# Side-chain chemistry of a minibinder against a bacterial SpoIIAA-like protein

This site on a bacterial SpoIIAA-like protein confronts a binder with two kinds of surface. Its helices expose leucine, methionine and aromatic side chains, while the adjoining loops present carboxylates, hydroxyls and backbone groups that are costly to remove from water. A 67-residue minibinder spans both with two helices and an N-terminal loop.

Target sequence: MKEALTLDFCELRIYDFYAIVVVNEGVDVTYEQNKELLELSETYFKDTPFVYISIRVNSYSVDPKVYYQTARVETLKGVAVVSNRYLAKTNAQLEKMFFSKPFEIFSELDDAIEWADKLINGDKE

Starting binder sequence: NSPFDEVYSEKDLLRHYRYFQRRFAEQREIMRRRPGASGGLIPRIIPALERLLALYERLIAYVRRQR

Structure prediction before any mutation:
Amino acid sequence: MKEALTLDFCELRIYDFYAIVVVNEGVDVTYEQNKELLELSETYFKDTPFVYISIRVNSYSVDPKVYYQTARVETLKGVAVVSNRYLAKTNAQLEKMFFSKPFEIFSELDDAIEWADKLINGDKE
Amino acid sequence: NSPFDEVYSEKDLLRHYRYFQRRFAEQREIMRRRPGASGGLIPRIIPALERLLALYERLIAYVRRQR
Repeated sequence: MKEALTLDFCELRIYDFYAIVVVNEGVDVTYEQNKELLELSETYFKDTPFVYISIRVNSYSVDPKVYYQTARVETLKGVAVVSNRYLAKTNAQLEKMFFSKPFEIFSELDDAIEWADKLINGDKE
Repeated sequence: NSPFDEVYSEKDLLRHYRYFQRRFAEQREIMRRRPGASGGLIPRIIPALERLLALYERLIAYVRRQR
């Protein structure tokens, strides 16, 4: 882990080729929250490809239209959602419909990191 | 495997239900004002939102019966 950041609405952890986001309980993620998160992540990944990994341990809402904004980040190569909860995974399936880049849903964090690794580094083996 | 195998709070279900109702209304308004704009993703998004809302309605009713 290169850095851990606490924002007003989430915890953000920066790694080599992925960022882990844990959104706080009861938050409504809209354009403004997403913009702040993307700008901060772009500081760490300006010229380096990366994947967002959202761990959904808290109950929160996402305006799925934010994913149109998220897709415009050039270095962001994909999004992974991690949850073992049926409803959280079902909500994420709707969000996937709004995202024009790779988007996958996992039950385990290690599987999401492995997927991110293949997406970012798969051609360098 | 089933959404009914999990524990939910009514407050949390209602919060999400209300949130998705707003998203549904937005997508329907887009389609109403700009029928050409619905040629892409909106025809698939509206039914997906309807199914999700229906799921939330069932879960809310279920939780209310447990009280």

All complexes are modeled, and all binding outcomes are predicted from them rather than measured. Each mutant is made from, and compared with, the current lead. Residues belong to the binder unless introduced as the target's.

## Helix 1 and helix 2 around target F98

The R23L mutant's predicted affinity rises above that of the starting design, and the swap is kept. R23, on helix 1, forms a salt bridge with target D63 but lies near the like charge of target K65. Leucine gives up the bridge, stays against target P64 and reaches target F98. Nonpolar contact and relief of repulsion plausibly outweigh the lost polar interactions.

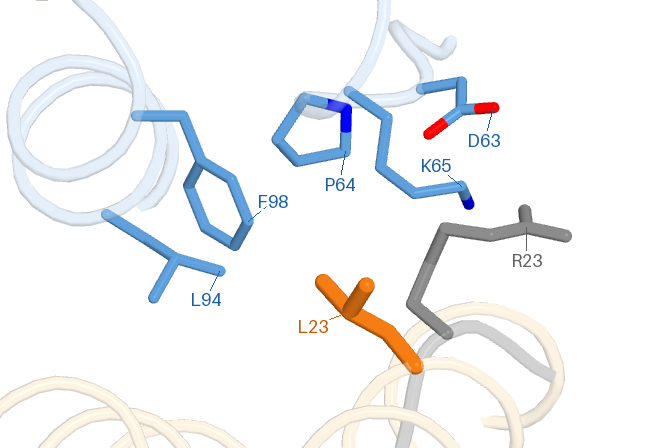
R23L near target D63, P64, K65 and F98, with the old side chain gray, the new one orange and target residues blue. In every panel, a dashed line is a polar contact in that particular model; a bond that most other predictions lack is treated as absent in the text.

Mutant I45V, modeled against the target, shows essentially no change in affinity, so I45 stays. Either side chain on helix 2 meets target M97 and F98, suggesting that isoleucine's extra carbon adds little.

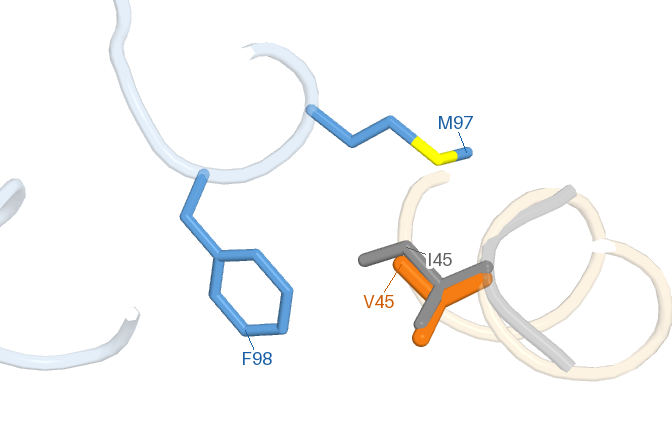
I45V beside target M97 and F98.

The L13V/L23Y mutant is predicted to bind far worse and is discarded. V13 loses a marginal contact with target L87, while Y23 retains target P64 and F98 and adds target K65. These contacts do not explain so large a loss, and neither swap can be singled out.

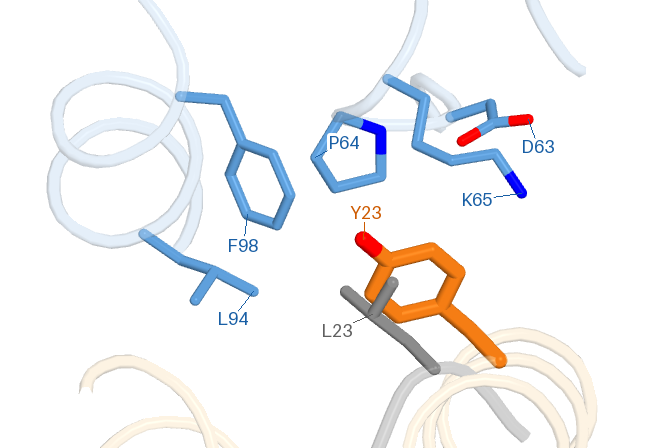
L23Y among target D63, P64, K65, L94 and F98.

## Target N91 and the neighboring loop

Introduced into the current lead, A48R/Y56F produces a large predicted loss in binding and is not kept. F56 still rests against target L87 but lacks the hydroxyl that bonds to target N91. R48 adds contact with target L94 and a hydrogen bond to the backbone of target T90, yet brings charge onto a nonpolar surface. Either swap could be responsible.

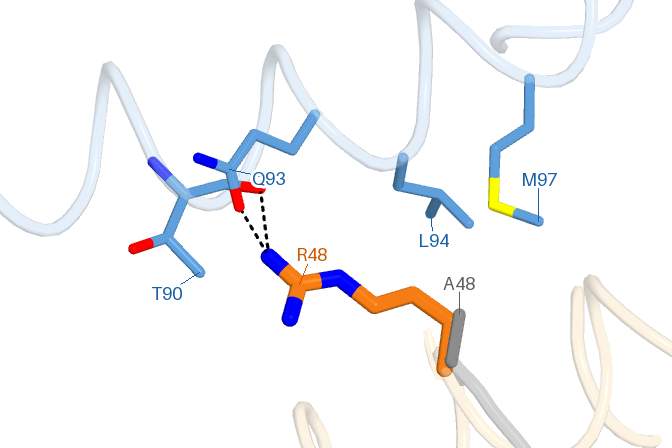
A48R near target T90, Q93, L94 and M97.

With H16N/I42T, the binder's modeled hold on the target tightens, and both swaps carry forward. N16 preserves histidine's hydrogen bond to the backbone of target Y60 and also bonds to that of target V62. An amide, being both donor and acceptor, suits exposed backbone. Position 42 has no persistent target contact before or after, although an indirect contribution remains possible.

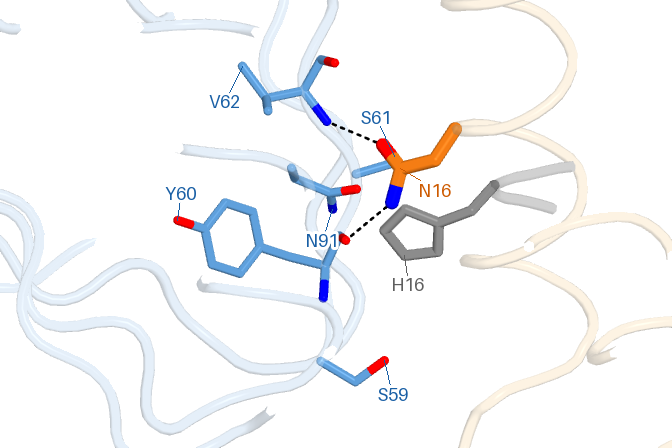
H16N alongside target S59, Y60, S61 and V62.

The N16F/Y19L mutant's computed affinity stays level with the current lead, which is retained. F16 replaces hydrogen bonds to the backbone with simple contact at target Y60 and S61. Y19 bonds to target D28 and lies along target V62, D63 and P64, whereas L19 meets only target D63. The swaps may each be neutral or may offset one another.

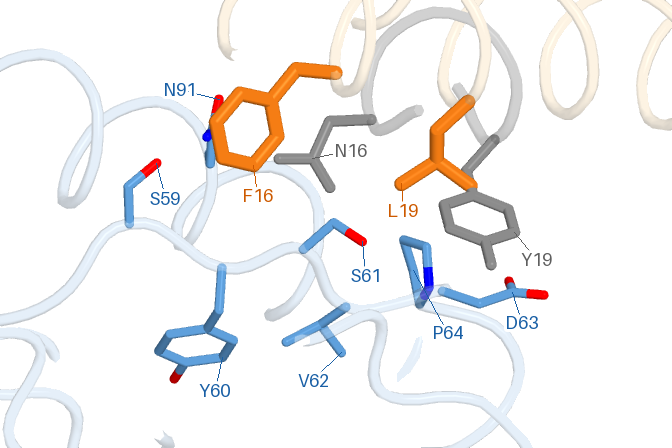
N16F and Y19L along target S59 through P64.

## The flanks of the binder helices

Mutant L55K, assessed against the target, shows a large predicted loss in affinity and is dropped. L55 only grazes target Y86, L87 and T90. Lysine loses target L87, and the backbone of V7 no longer bonds to target R85. A charge may be poorly tolerated beside this largely nonpolar patch.

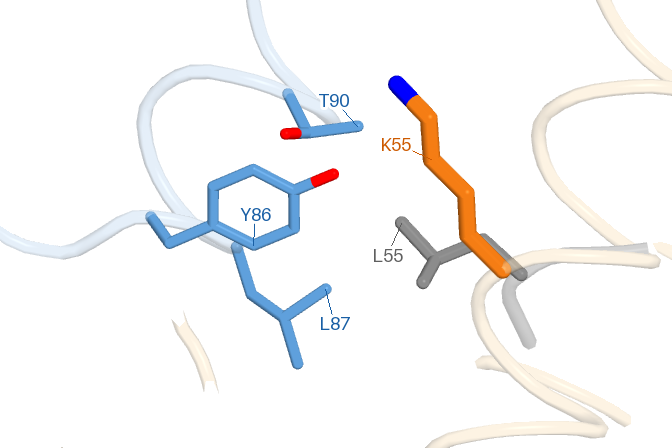
L55K beside target Y86, L87 and T90.

The R15L mutant is expected to bind worse, so R15 remains. Leucine keeps contact with target S61 but not target D28, and N16 loses its hydrogen bonds to the target backbone. This acidic edge appears to prefer a polar partner.

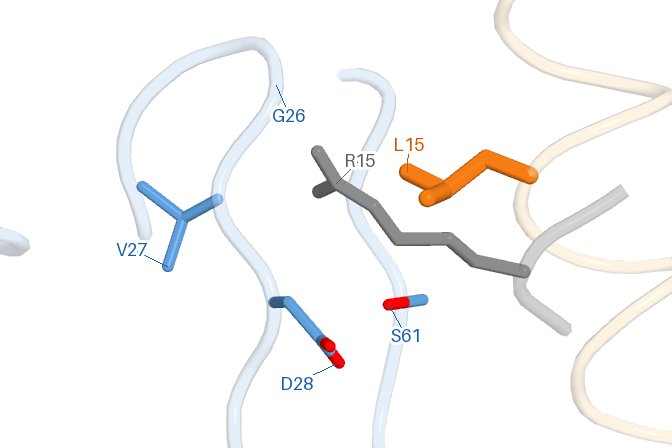
R15L near target G26, V27, D28 and S61.

Placed in the current lead, R44I/Y56H produces a large computed loss in binding and is set aside. I44 makes fuller contact with target M97, but the shorter H56 scarcely reaches target L87 and N91 and loses the hydrogen bond to the latter. The same bond disappears in A48R/Y56F, which implicates Y56, although neither mutant isolates it.

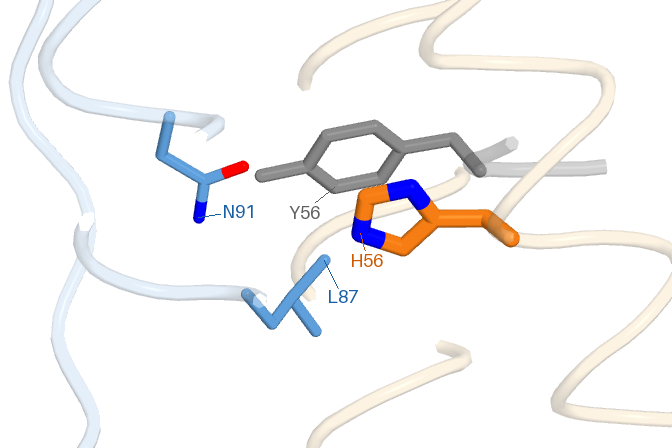
Y56H facing target L87 and N91.

With Y19L/P47A, the predicted hold on the target tightens, and this mutant becomes the current lead. L19 again touches only target D63, giving up tyrosine's broader contacts, and position 47 makes no lasting contact as either residue. The interface offers no clear explanation. Replacing proline may steady helix 2, or Y19L may bring a benefit that N16F masks in the earlier pairing.

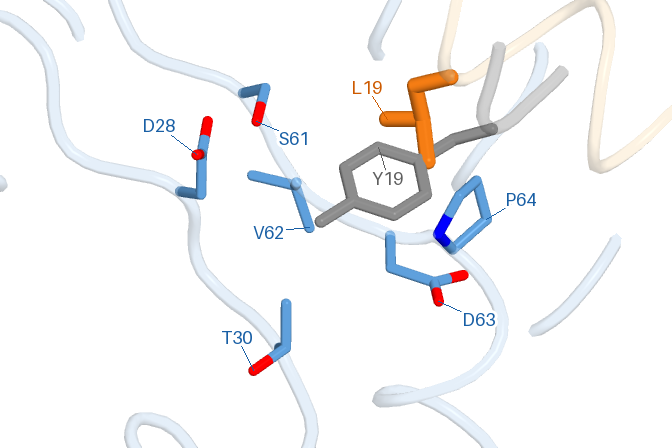
Y19L near target D28, V62, D63 and P64.

## The N-terminal loop and helix 1

The Y8E/A48S mutant's predicted affinity remains level with the current lead, and neither swap is adopted. E8 exchanges contact with target L87 for a salt bridge to target R85 and a hydrogen bond to target S59. Meanwhile E6 releases target R85 and Y86, so one glutamate may simply substitute for the other. S48, like alanine, sits against target M97.

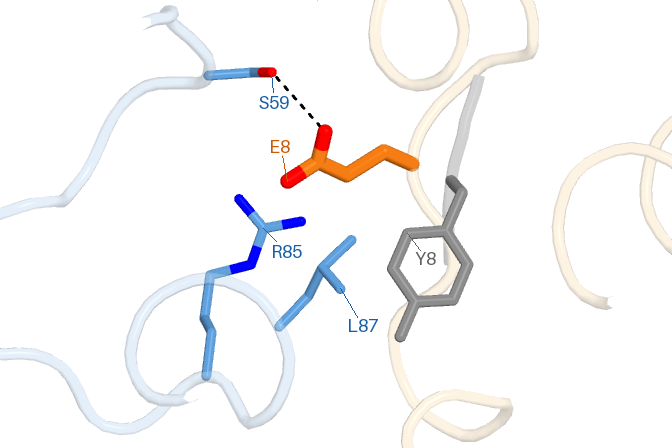
Y8E among target S59, R85 and L87.

Mutant F20Y, modeled on the target, shows no appreciable change in affinity, and F20 stays. Both rings lie against target N91 and L94. The new hydroxyl bonds to target N91, perhaps just repaying the cost of its removal from water.

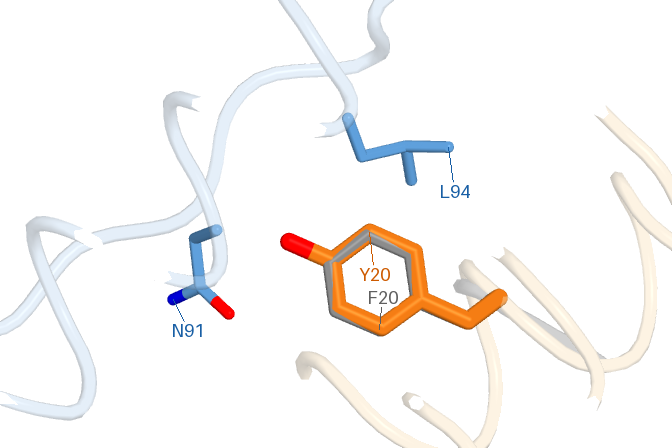
F20Y against target N91 and L94.

The D12R/R15H mutant is predicted to bind about equally and is not carried forward. R12 removes a like-charge pairing with target E25 and trades a hydrogen bond to target S59 for one to target S61. It also takes over the salt bridge to target D28, to which H15 now hydrogen-bonds. That carboxylate thus keeps a positive partner, which may explain the contrast with R15L.

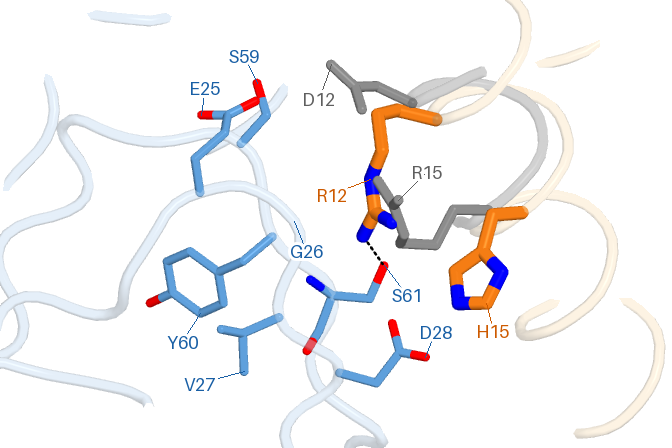
D12R and R15H near target E25, G26, D28, S59 and S61.

Added to the current lead, E6W/L41M produces no net change in computed binding, and the lead stands. W6 keeps contact with target R85 but loses both the contact and the backbone hydrogen bond at target Y86. M41, on helix 2, settles more fully against target M97. Small opposing effects may cancel.

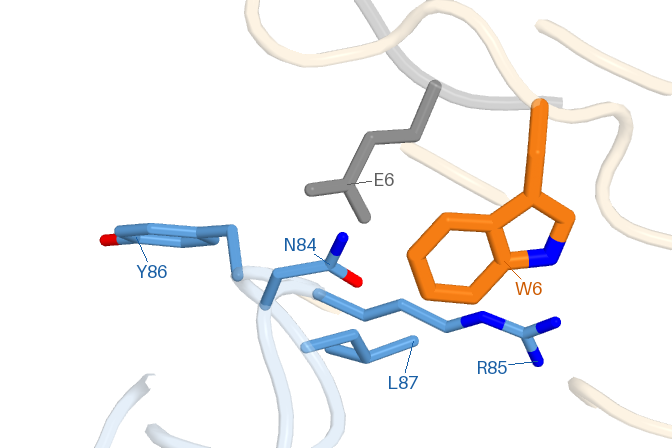
E6W beside target N84, R85, Y86 and L87.

## Side chains facing the target helices

With F20V/L55H, the modeled hold on the target loosens greatly, and the pair is rejected. Valine falls short of target N91 and L94, and L23 loses target K65 and F98. H55 gains contact and a hydrogen bond with target Y86. Removing the ring at position 20 may leave a gap, though losing L55 could also be costly.

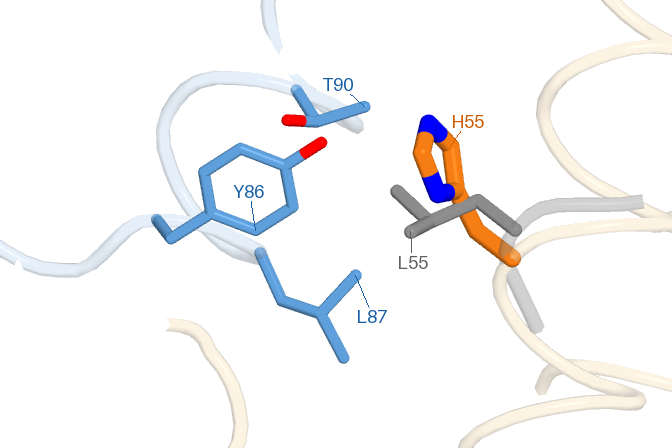
L55H near target Y86, L87 and T90.

The N1E/F20Y mutant's expected affinity matches that of the current lead, which is unchanged. Position 1 only brushes target Y86 as either residue, and Y20 again bonds to target N91. Since F20Y alone is neutral, N1E seems to matter little.

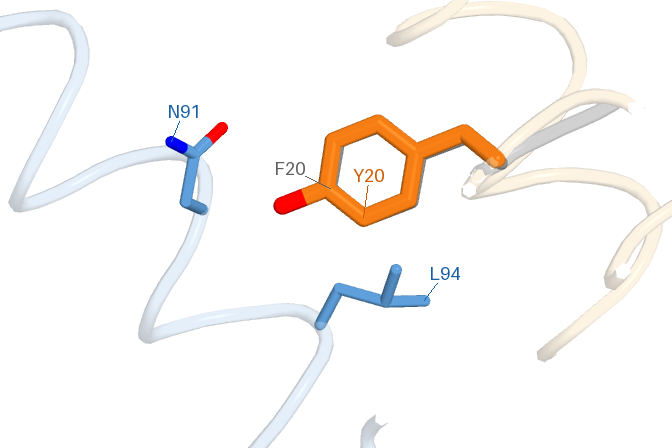
F20Y with target N91 and L94.

Mutant N16M/F20H, evaluated against the target, shows a predicted loss in affinity and is not retained. M16 maintains contact with target S61, but H20 only skims target N91 and L94. The smaller, more polar ring probably covers this surface less well, although methionine may share responsibility.

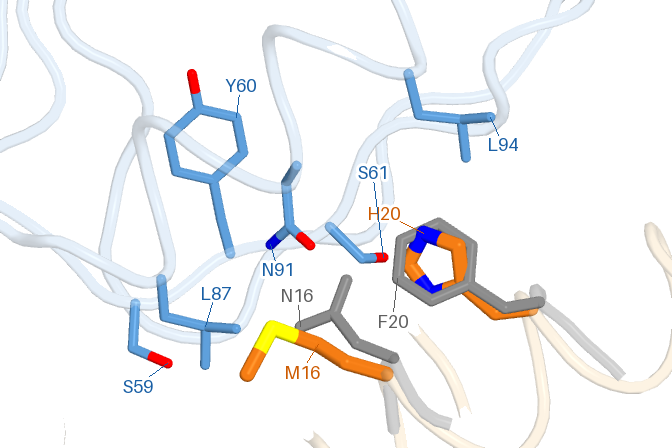
N16M and F20H near target Y60, S61, N91 and L94.

The L23E/L55Y mutant binds far worse in the prediction and is discarded. E23 forms a salt bridge with target K65 but approaches the like charge of target D63 and loses target F98. Y55 now meets target L94, and the binder shifts on the target. Charge at position 23, bulk at position 55, or both may be at fault.

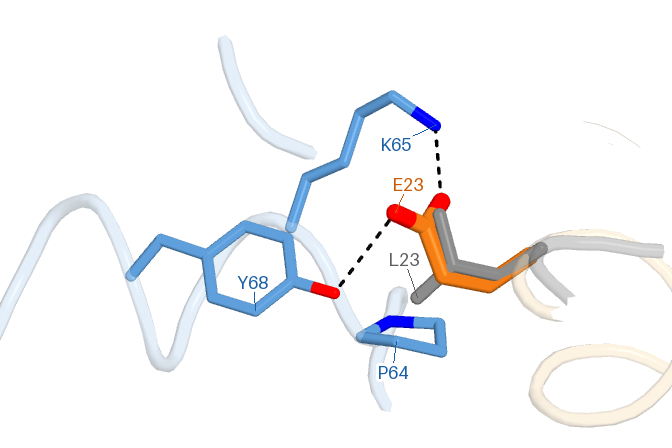
L23E near target P64, K65 and Y68, with the old binder superposed on the new pose.

## The interface as a whole

The best design carries H16N, Y19L, R23L, I42T and P47A. It is predicted to bind far better than the starting design, and its interface is modeled with confidence.

Final binder sequence: NSPFDEVYSEKDLLRNYRLFQRLFAEQREIMRRRPGASGGLTPRIIAALERLLALYERLIAYVRRQR

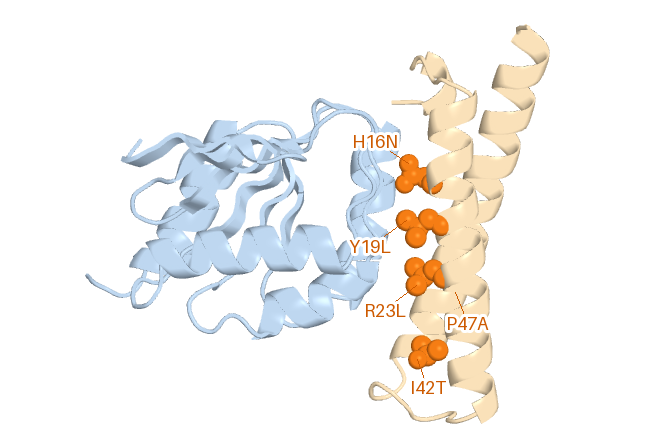
The final complex, with the target pale blue, the binder pale orange and side chains that differ from the start as orange spheres.

The predictions favor a largely nonpolar face against the target helices: leucine at position 23 against target P64 and F98, phenylalanine or tyrosine at 20 over target N91 and L94, and isoleucine or valine at 45 beside target M97 and F98. They also favor keeping L55 and, on the evidence of paired swaps, Y56 with its hydrogen bond to target N91. L49, L52 and L59 complete this face but are untested.

Along the target loops, the models favor a positive partner for target D28, supplied from position 15 or 12. Asparagine at 16 and leucine at 19 belong to improved mutants, though neither is tested alone. The changes to avoid are charge at position 23 or 55, leucine at 15 and, less certainly, larger rings at 23 or 55, smaller side chains at 20 and loss of the hydroxyl at 56.